Substitutions in a minibinder against a bacterial PAS domain-containing protein

Target, a bacterial PAS domain-containing protein or one domain of it: MAQKDVEVILMRQLASYLAMPIFLVDPAGNLLFYNEPAEALLGRRYDETGEMPIEEWSAIFVPVDESGAPFPPEDLPLAVALQKRRAAHRALWIRGFDGEFRRVNTTAFPLEGQGGRHLGAIALFWEGPET

Starting binder, 76 residues: SLREYLRLLQQMLSFLQQMKSTLEEIVAEDEEEGKPEHELAIRQHRRIIAEVERHMAVLEEMIAEAEAAVAADESN

Backbone model:
Amino acid sequence: MAQKDVEVILMRQLASYLAMPIFLVDPAGNLLFYNEPAEALLGRRYDETGEMPIEEWSAIFVPVDESGAPFPPEDLPLAVALQKRRAAHRALWIRGFDGEFRRVNTTAFPLEGQGGRHLGAIALFWEGPET
Amino acid sequence: SLREYLRLLQQMLSFLQQMKSTLEEIVAEDEEEGKPEHELAIRQHRRIIAEVERHMAVLEEMIAEAEAAVAADESN
Repeated sequence: MAQKDVEVILMRQLASYLAMPIFLVDPAGNLLFYNEPAEALLGRRYDETGEMPIEEWSAIFVPVDESGAPFPPEDLPLAVALQKRRAAHRALWIRGFDGEFRRVNTTAFPLEGQGGRHLGAIALFWEGPET
Repeated sequence: SLREYLRLLQQMLSFLQQMKSTLEEIVAEDEEEGKPEHELAIRQHRRIIAEVERHMAVLEEMIAEAEAAVAADESN
């Protein structure tokens, strides 16, 4: 098994034990895993979706600002984490599988493996009140 | 191998350390601003930090045990 695959498997296992919603993507932004708390927020079990290309999940969740306007893609926390390899935090609205938009606080940061290898990124989400 | 197992535990701890540090920075910024609307986010971030800390503590114990096992194995 390649070292990269082992490190990703470990992060999935960690995500499964944590109580916060977690969304794990590869370097291209394709969805690798989301845990049970994220299933509750998004409205569908990971067993039903499996991995998804970035084009698919981005068309489902549709991140927008308070006015309903799309964010510039490069300003989304996962994009900052993947492209700039830096942590980013932002409140945004996402659509769940039920079609309803929810305000979430989102924190994303890059996943780095041994030797600084780019493994992708992780996003943490929390549903929060409107300000 | 035991050495490979130890390396994997250390990588897992590194991931948790990254997560904790990021969340602490967010809380510190929100506390410095002092806005009432940040109160719920601060509490949620602190709950997550505490959960991460519990997992780090378990992992640190596992790493210590693995280090002893590697030392014992390499002495034989």

The site combines a helical stretch of the target, including L10, M11 and L14, a loop at L18 to M20, and strands carrying H89, F109, L124 and W126. Two binder helices lie against it. Every verdict on binding here comes from scoring a predicted interface, so structures and outcomes alike are computed, not measured. Each candidate makes one substitution in the parent sequence, the best binder up to that point, and is compared with it.

Q11I, in the binder's first helix, is far superior by the score. The glutamine only grazes target E7, G113 and Q114, whereas isoleucine rests against target L10 and Q114. A branched hydrocarbon probably suits the neighboring leucine better than a polar amide does. I11 enters the parent sequence.

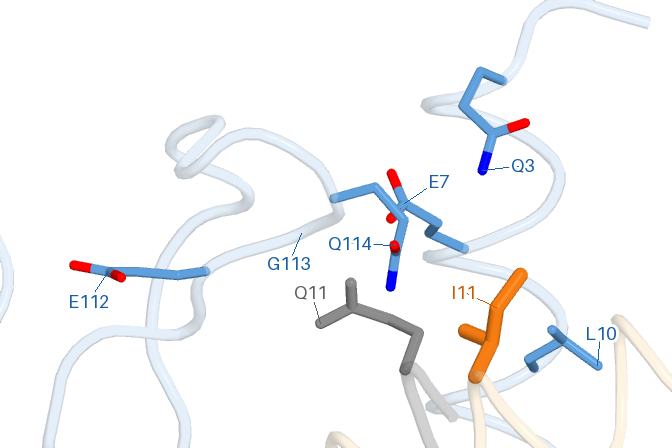
Q11I beside target E7, L10 and Q114, with the old side chain gray, the new one orange and target residues blue. Throughout, dashed lines are the polar contacts of just the one model drawn; the text counts only contacts that most of the models share.

I11S gives a far inferior candidate and is dropped. With a small hydroxyl side chain in place of the isoleucine that met target L10 and Q114, the binder can no longer be placed with confidence. This suggests that the position needs nonpolar bulk.

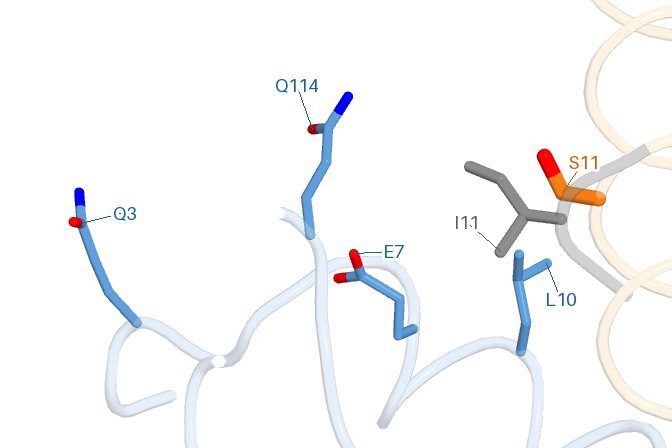
I11S with target Q3, E7, L10 and Q114.

By the score, F15Y is far inferior. In the parent sequence, this first-helix ring sits among target E7, M11 and L119, while the tyrosine variant has no reliable pose. The added hydroxyl may be hard to fit or bury there, and F15 stays.

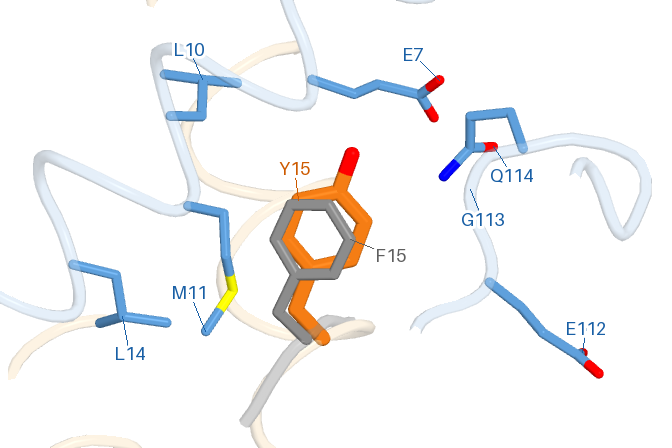
F15Y laid onto the parent's pose, near target E7, L10, M11 and L14.

R7H leaves the score essentially unchanged. The arginine, early in the first helix, has no consistent partner in this parent, and histidine only brushes target Q114. Little seems to be gained or lost, and R7 is retained.

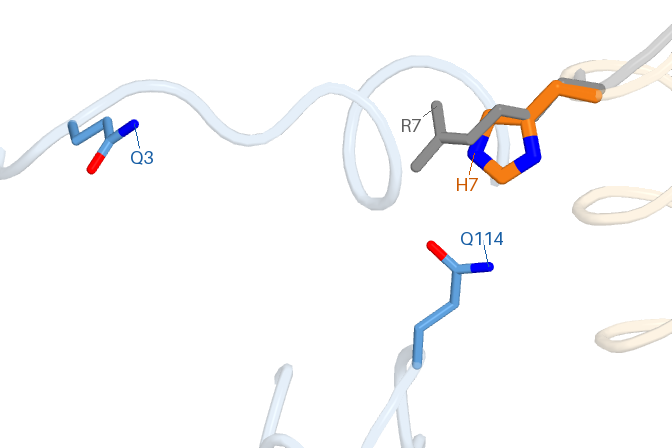
R7H with target Q3 and Q114.

In the second helix, H45N is far inferior to the parent sequence. Histidine lies against target H89, T107 and W126 and hydrogen bonds to T107, but with asparagine the binder's placement becomes uncertain. Although asparagine can also hydrogen bond, it probably lacks the reach and ring surface to serve these neighbors together.

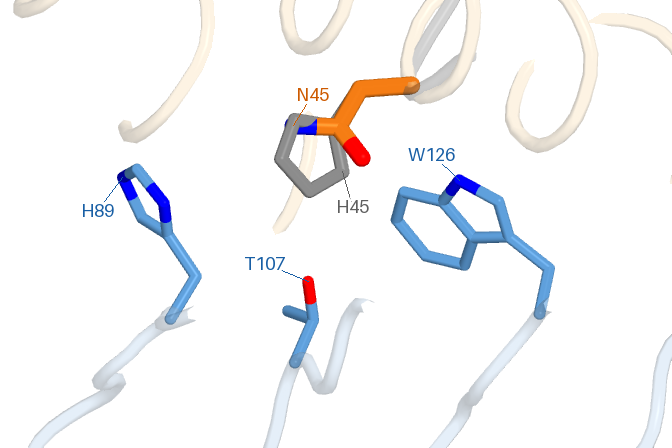
H45N laid onto the parent's pose, with target H89, T107 and W126.

The L8V candidate is inferior by the score, so leucine remains. Both side chains meet target L10 from the first helix, and the contacts do not explain the drop. Valine's weaker preference for helices is one possible cause.

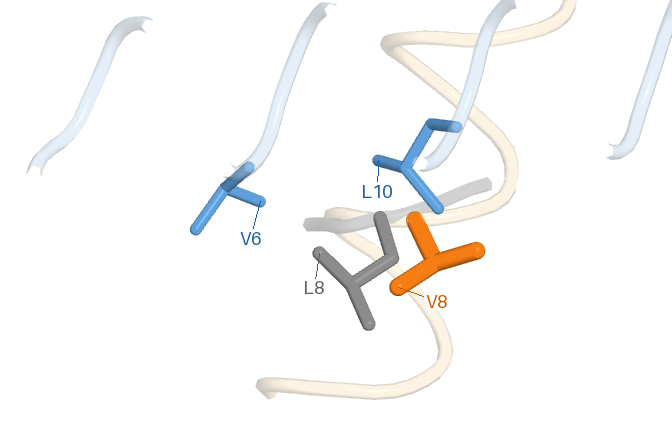
L8V with target V6 and L10.

T22A is far superior by the score and is carried forward. Alanine keeps threonine's contact with target F109, and elsewhere on the first helix binder F15 gains target L10 while binder Q18 gains target L111. A smaller residue that favors helices may let this segment settle more closely on the target.

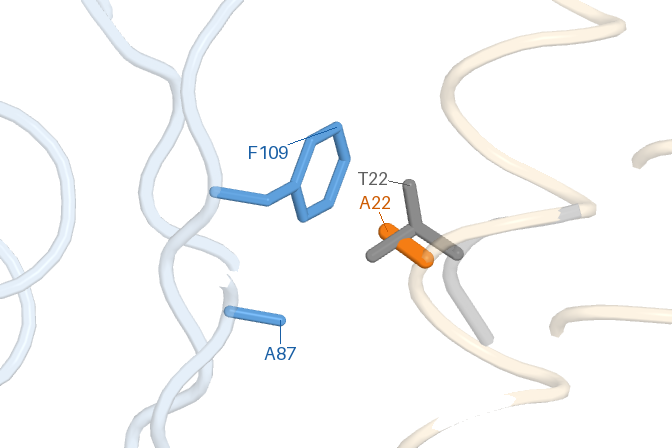
T22A with target A87 and F109.

A22E proves far inferior to the new parent sequence. Glutamate still touches target F109, but binder F15 loses target L10 as binder M19 picks up target I22. A long, charged side chain beside the aromatic ring plausibly shifts the helix and is costly to shield from water.

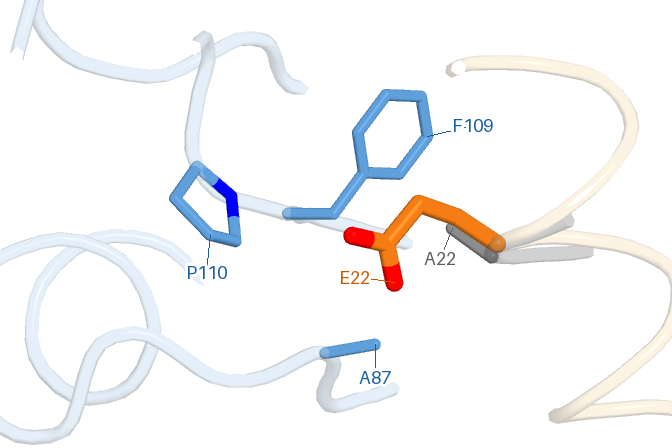
A22E with target A87, F109 and P110.

I48G, in the second helix, is superior by the score and joins the parent sequence. Isoleucine contacts target M20, L124 and W126, while glycine scarcely reaches M20. Elsewhere, binder M19 gains target M20, binder I26 gains target A88, and binder Q44 forms a hydrogen bond to target N105. Binder Q18, M19 and H45 lose their packing against target L111, L124 and T107, respectively. Removing the side chain may let the helices reseat in a way that outweighs those losses.

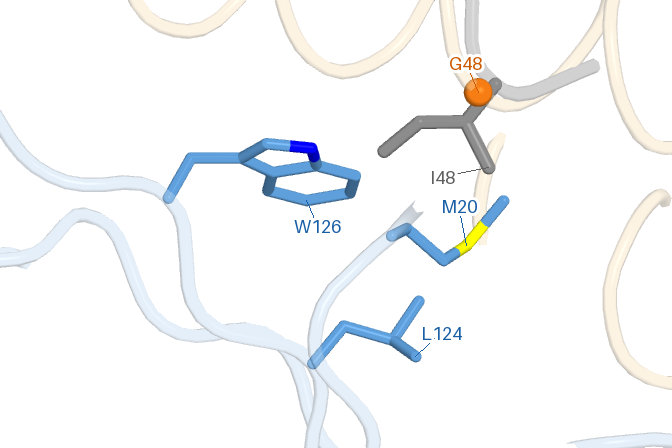
I48G with target M20, L124 and W126.

L8D scores level with the parent sequence and is not adopted. Aspartate still lies against target L10, and target H89 trades its contact with binder H45 for a hydrogen bond to binder D30. Since a charged residue is tolerated where valine was inferior in an earlier parent, hydrophobicity alone cannot account for this position.

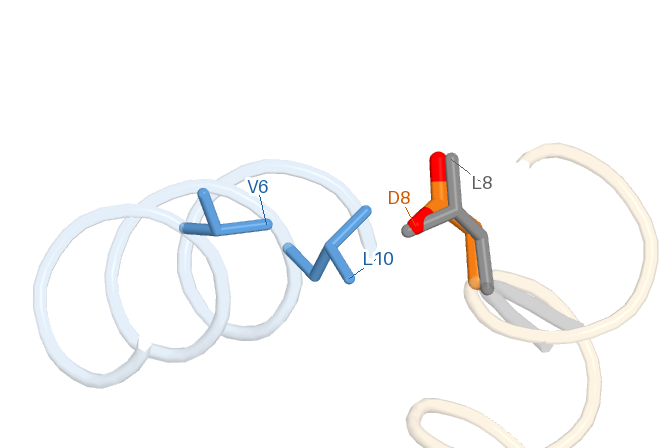
L8D with target V6 and L10.

With A22G, the candidate is inferior by the score. Alanine's methyl group rests on target F109, whereas glycine only skims F109 and A87. Taken with threonine and glutamate, this suggests that a methyl is about the right size, though glycine may also loosen the helix.

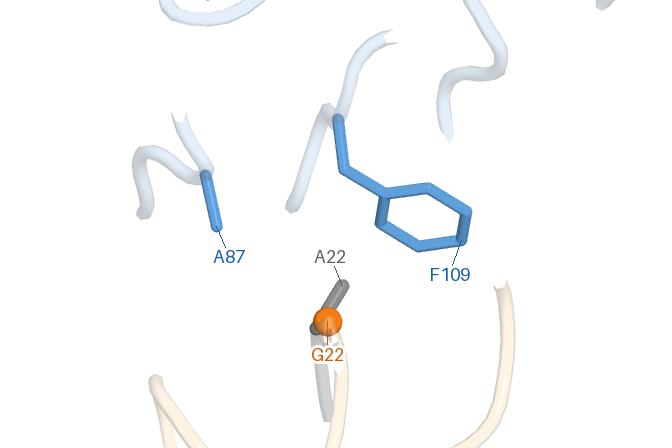
A22G with target A87 and F109.

R7Q makes no appreciable difference to the score, and the parent sequence stands. Either residue makes only glancing contact with target Q3, as expected at the edge of an interface. Binder H45 loses target H89 without evident cost.

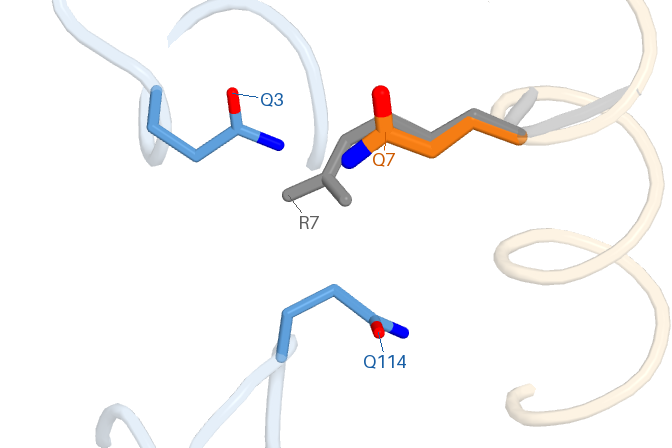
R7Q with target Q3 and Q114.

The score rates L23G inferior. Leucine reaches from the first helix to target L124, while glycine has no steady partner, and binder I26 and H45 also lose target A88 and H89, respectively. The leucine probably supplies hydrophobic contact that helps hold its neighbors against the strands.

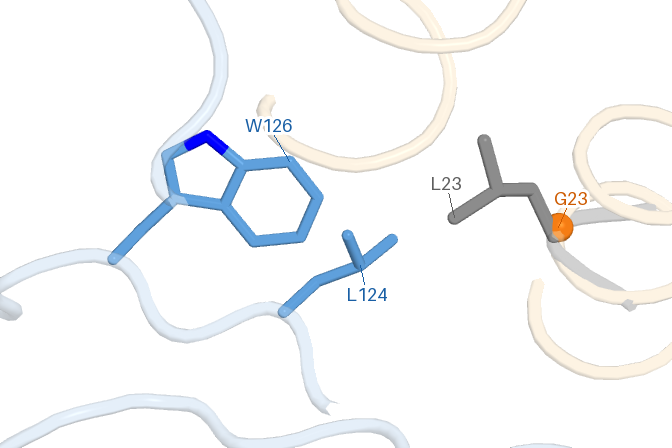
L23G with target L124 and W126.

F15S is far inferior by the score. In this parent, phenylalanine is surrounded by target E7, L10, M11, L111 and L119, of which serine just reaches M11. Binder M19 gains target M11 but loses target M20, and binder I11 and Q18 lose their packing against target Q114 and E112, respectively. Emptying this largely nonpolar pocket appears to disturb much of the first helix's contact.

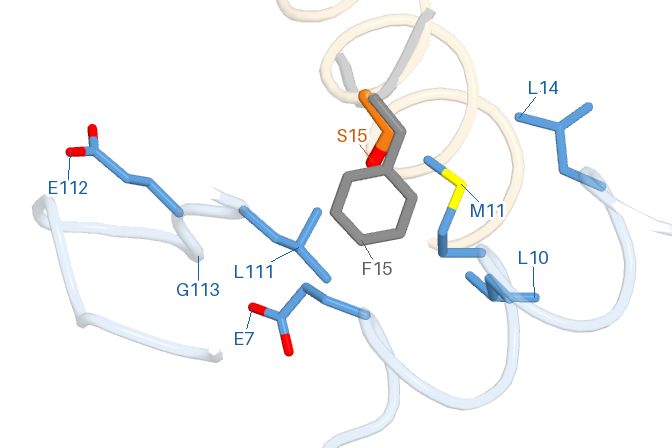
F15S among target E7, L10, M11, L14 and L111.

F15T also yields a far inferior candidate. Threonine contacts target M11 and L14 but misses the ring's other partners, and binder Q18 and H45 no longer pack against target E112 and H89, respectively. Its extra methyl over serine seems a poor replacement for a whole ring, and the parent keeps F15.

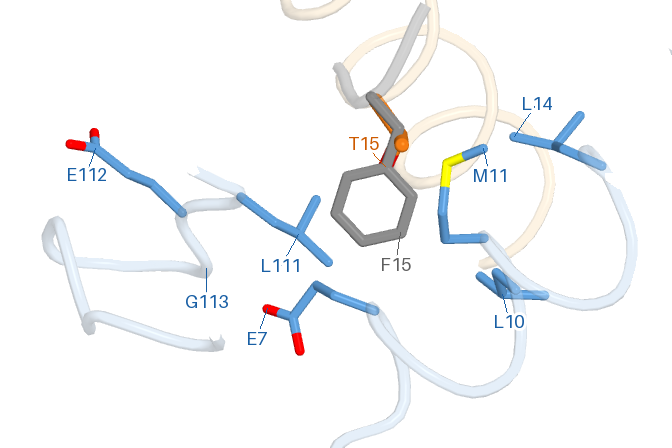
F15T among target E7, L10, M11, L14 and L111.

Q44E, in the second helix, is inferior by the score. Both residues hydrogen bond to target N105 and lie against target W126, but glutamate loses the bond to the backbone of target E127. A likely reason is that glutamine's amide can donate a hydrogen bond, which a carboxylate cannot. Binder M19 also loses target M20.

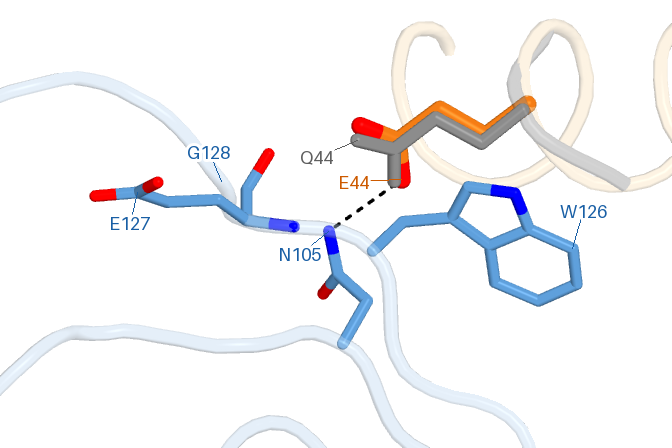
Q44E with target N105, W126, E127 and G128.

M12I is on a par with the parent sequence, which keeps methionine. Either side chain covers target L10 and L14 from the first helix, so the two hydrophobic shapes appear interchangeable. The contact between binder H45 and target H89 again disappears with no clear penalty.

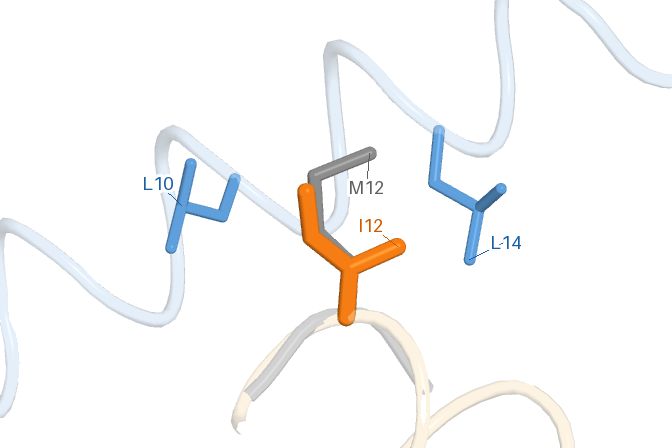
M12I with target L10 and L14.

Q18S comes out inferior by the score. Glutamine lies along target E112 and hydrogen bonds to its backbone, whereas serine only brushes target F109. Binder F15 and M19 also lose target L10 and M20, respectively. Serine is polar but presumably too short to span the gap.

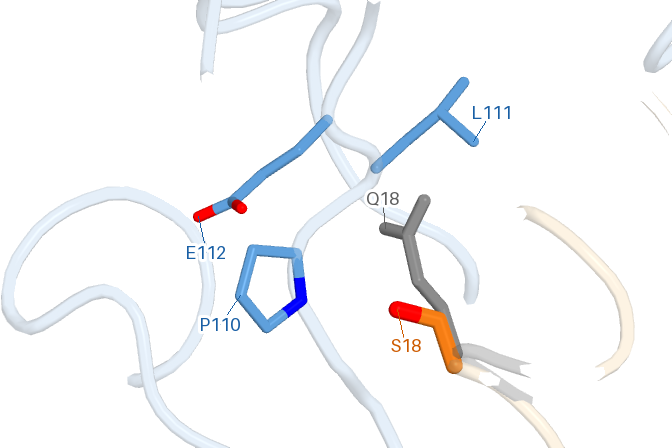
Q18S with target P110, L111 and E112.

Q18A is likewise inferior, and Q18 stays. Alanine cannot make the side-chain hydrogen bond to target E112 and hardly touches target F109. Binder F15, I26 and H45 lose target L10, A88 and H89, respectively. Both replacements point to a need for length together with a polar tip.

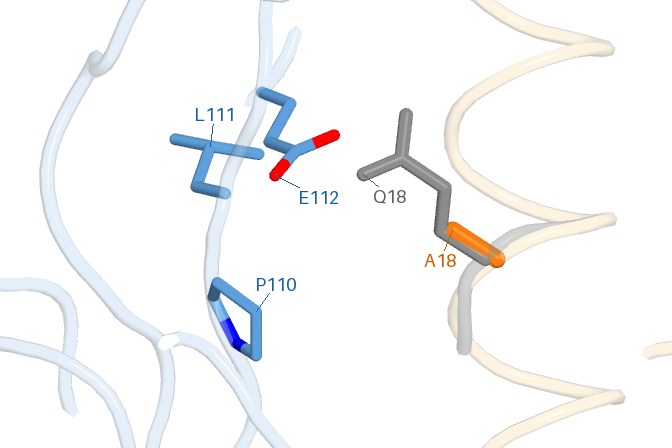
Q18A with target P110, L111 and E112.

The best design carries Q11I, T22A and I48G. It is far superior to the starting binder by the score, and its predicted interface is confident.

Final binder: SLREYLRLLQIMLSFLQQMKSALEEIVAEDEEEGKPEHELAIRQHRRGIAEVERHMAVLEEMIAEAEAAVAADESN

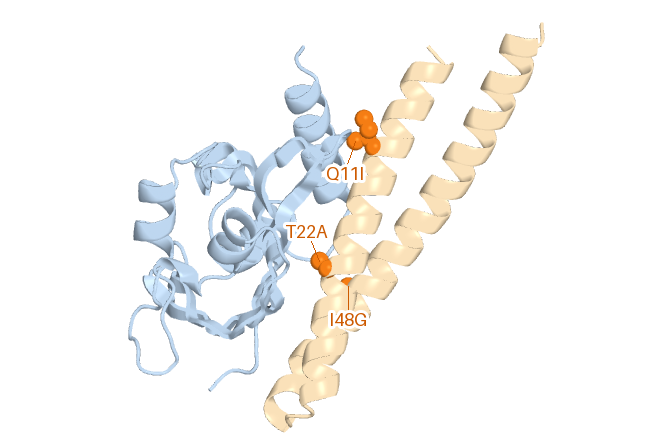
The whole final complex, with the target pale blue, the binder pale orange and the side chains that differ from the start as orange spheres.

Against this target, the predictions favor a nonpolar face on the binder's first helix: isoleucine at 11 against target L10, phenylalanine at 15 among target M11, L111 and L119, and leucine at 23 on target L124. Binder position 12 accepts methionine or isoleucine, and position 7 tolerates histidine or glutamine. Small residues are favored in two places, alanine at binder 22 opposite target F109 and glycine over isoleucine at binder 48. The favored polar residues are those that reach their hydrogen bond partners: binder Q18 to the backbone of target E112, binder Q44 to target N105 and the E127 backbone, and binder H45 to target T107.

On the binder, the predictions most strongly disfavor serine at 11, tyrosine or a small polar residue at 15, glutamate at 22 and asparagine at 45. Glutamine at 11 and threonine at 22 also fall far behind their replacements. Valine at 8, a short side chain at 18, glycine at 22 or 23 and glutamate at 44 carry smaller but clear predicted costs.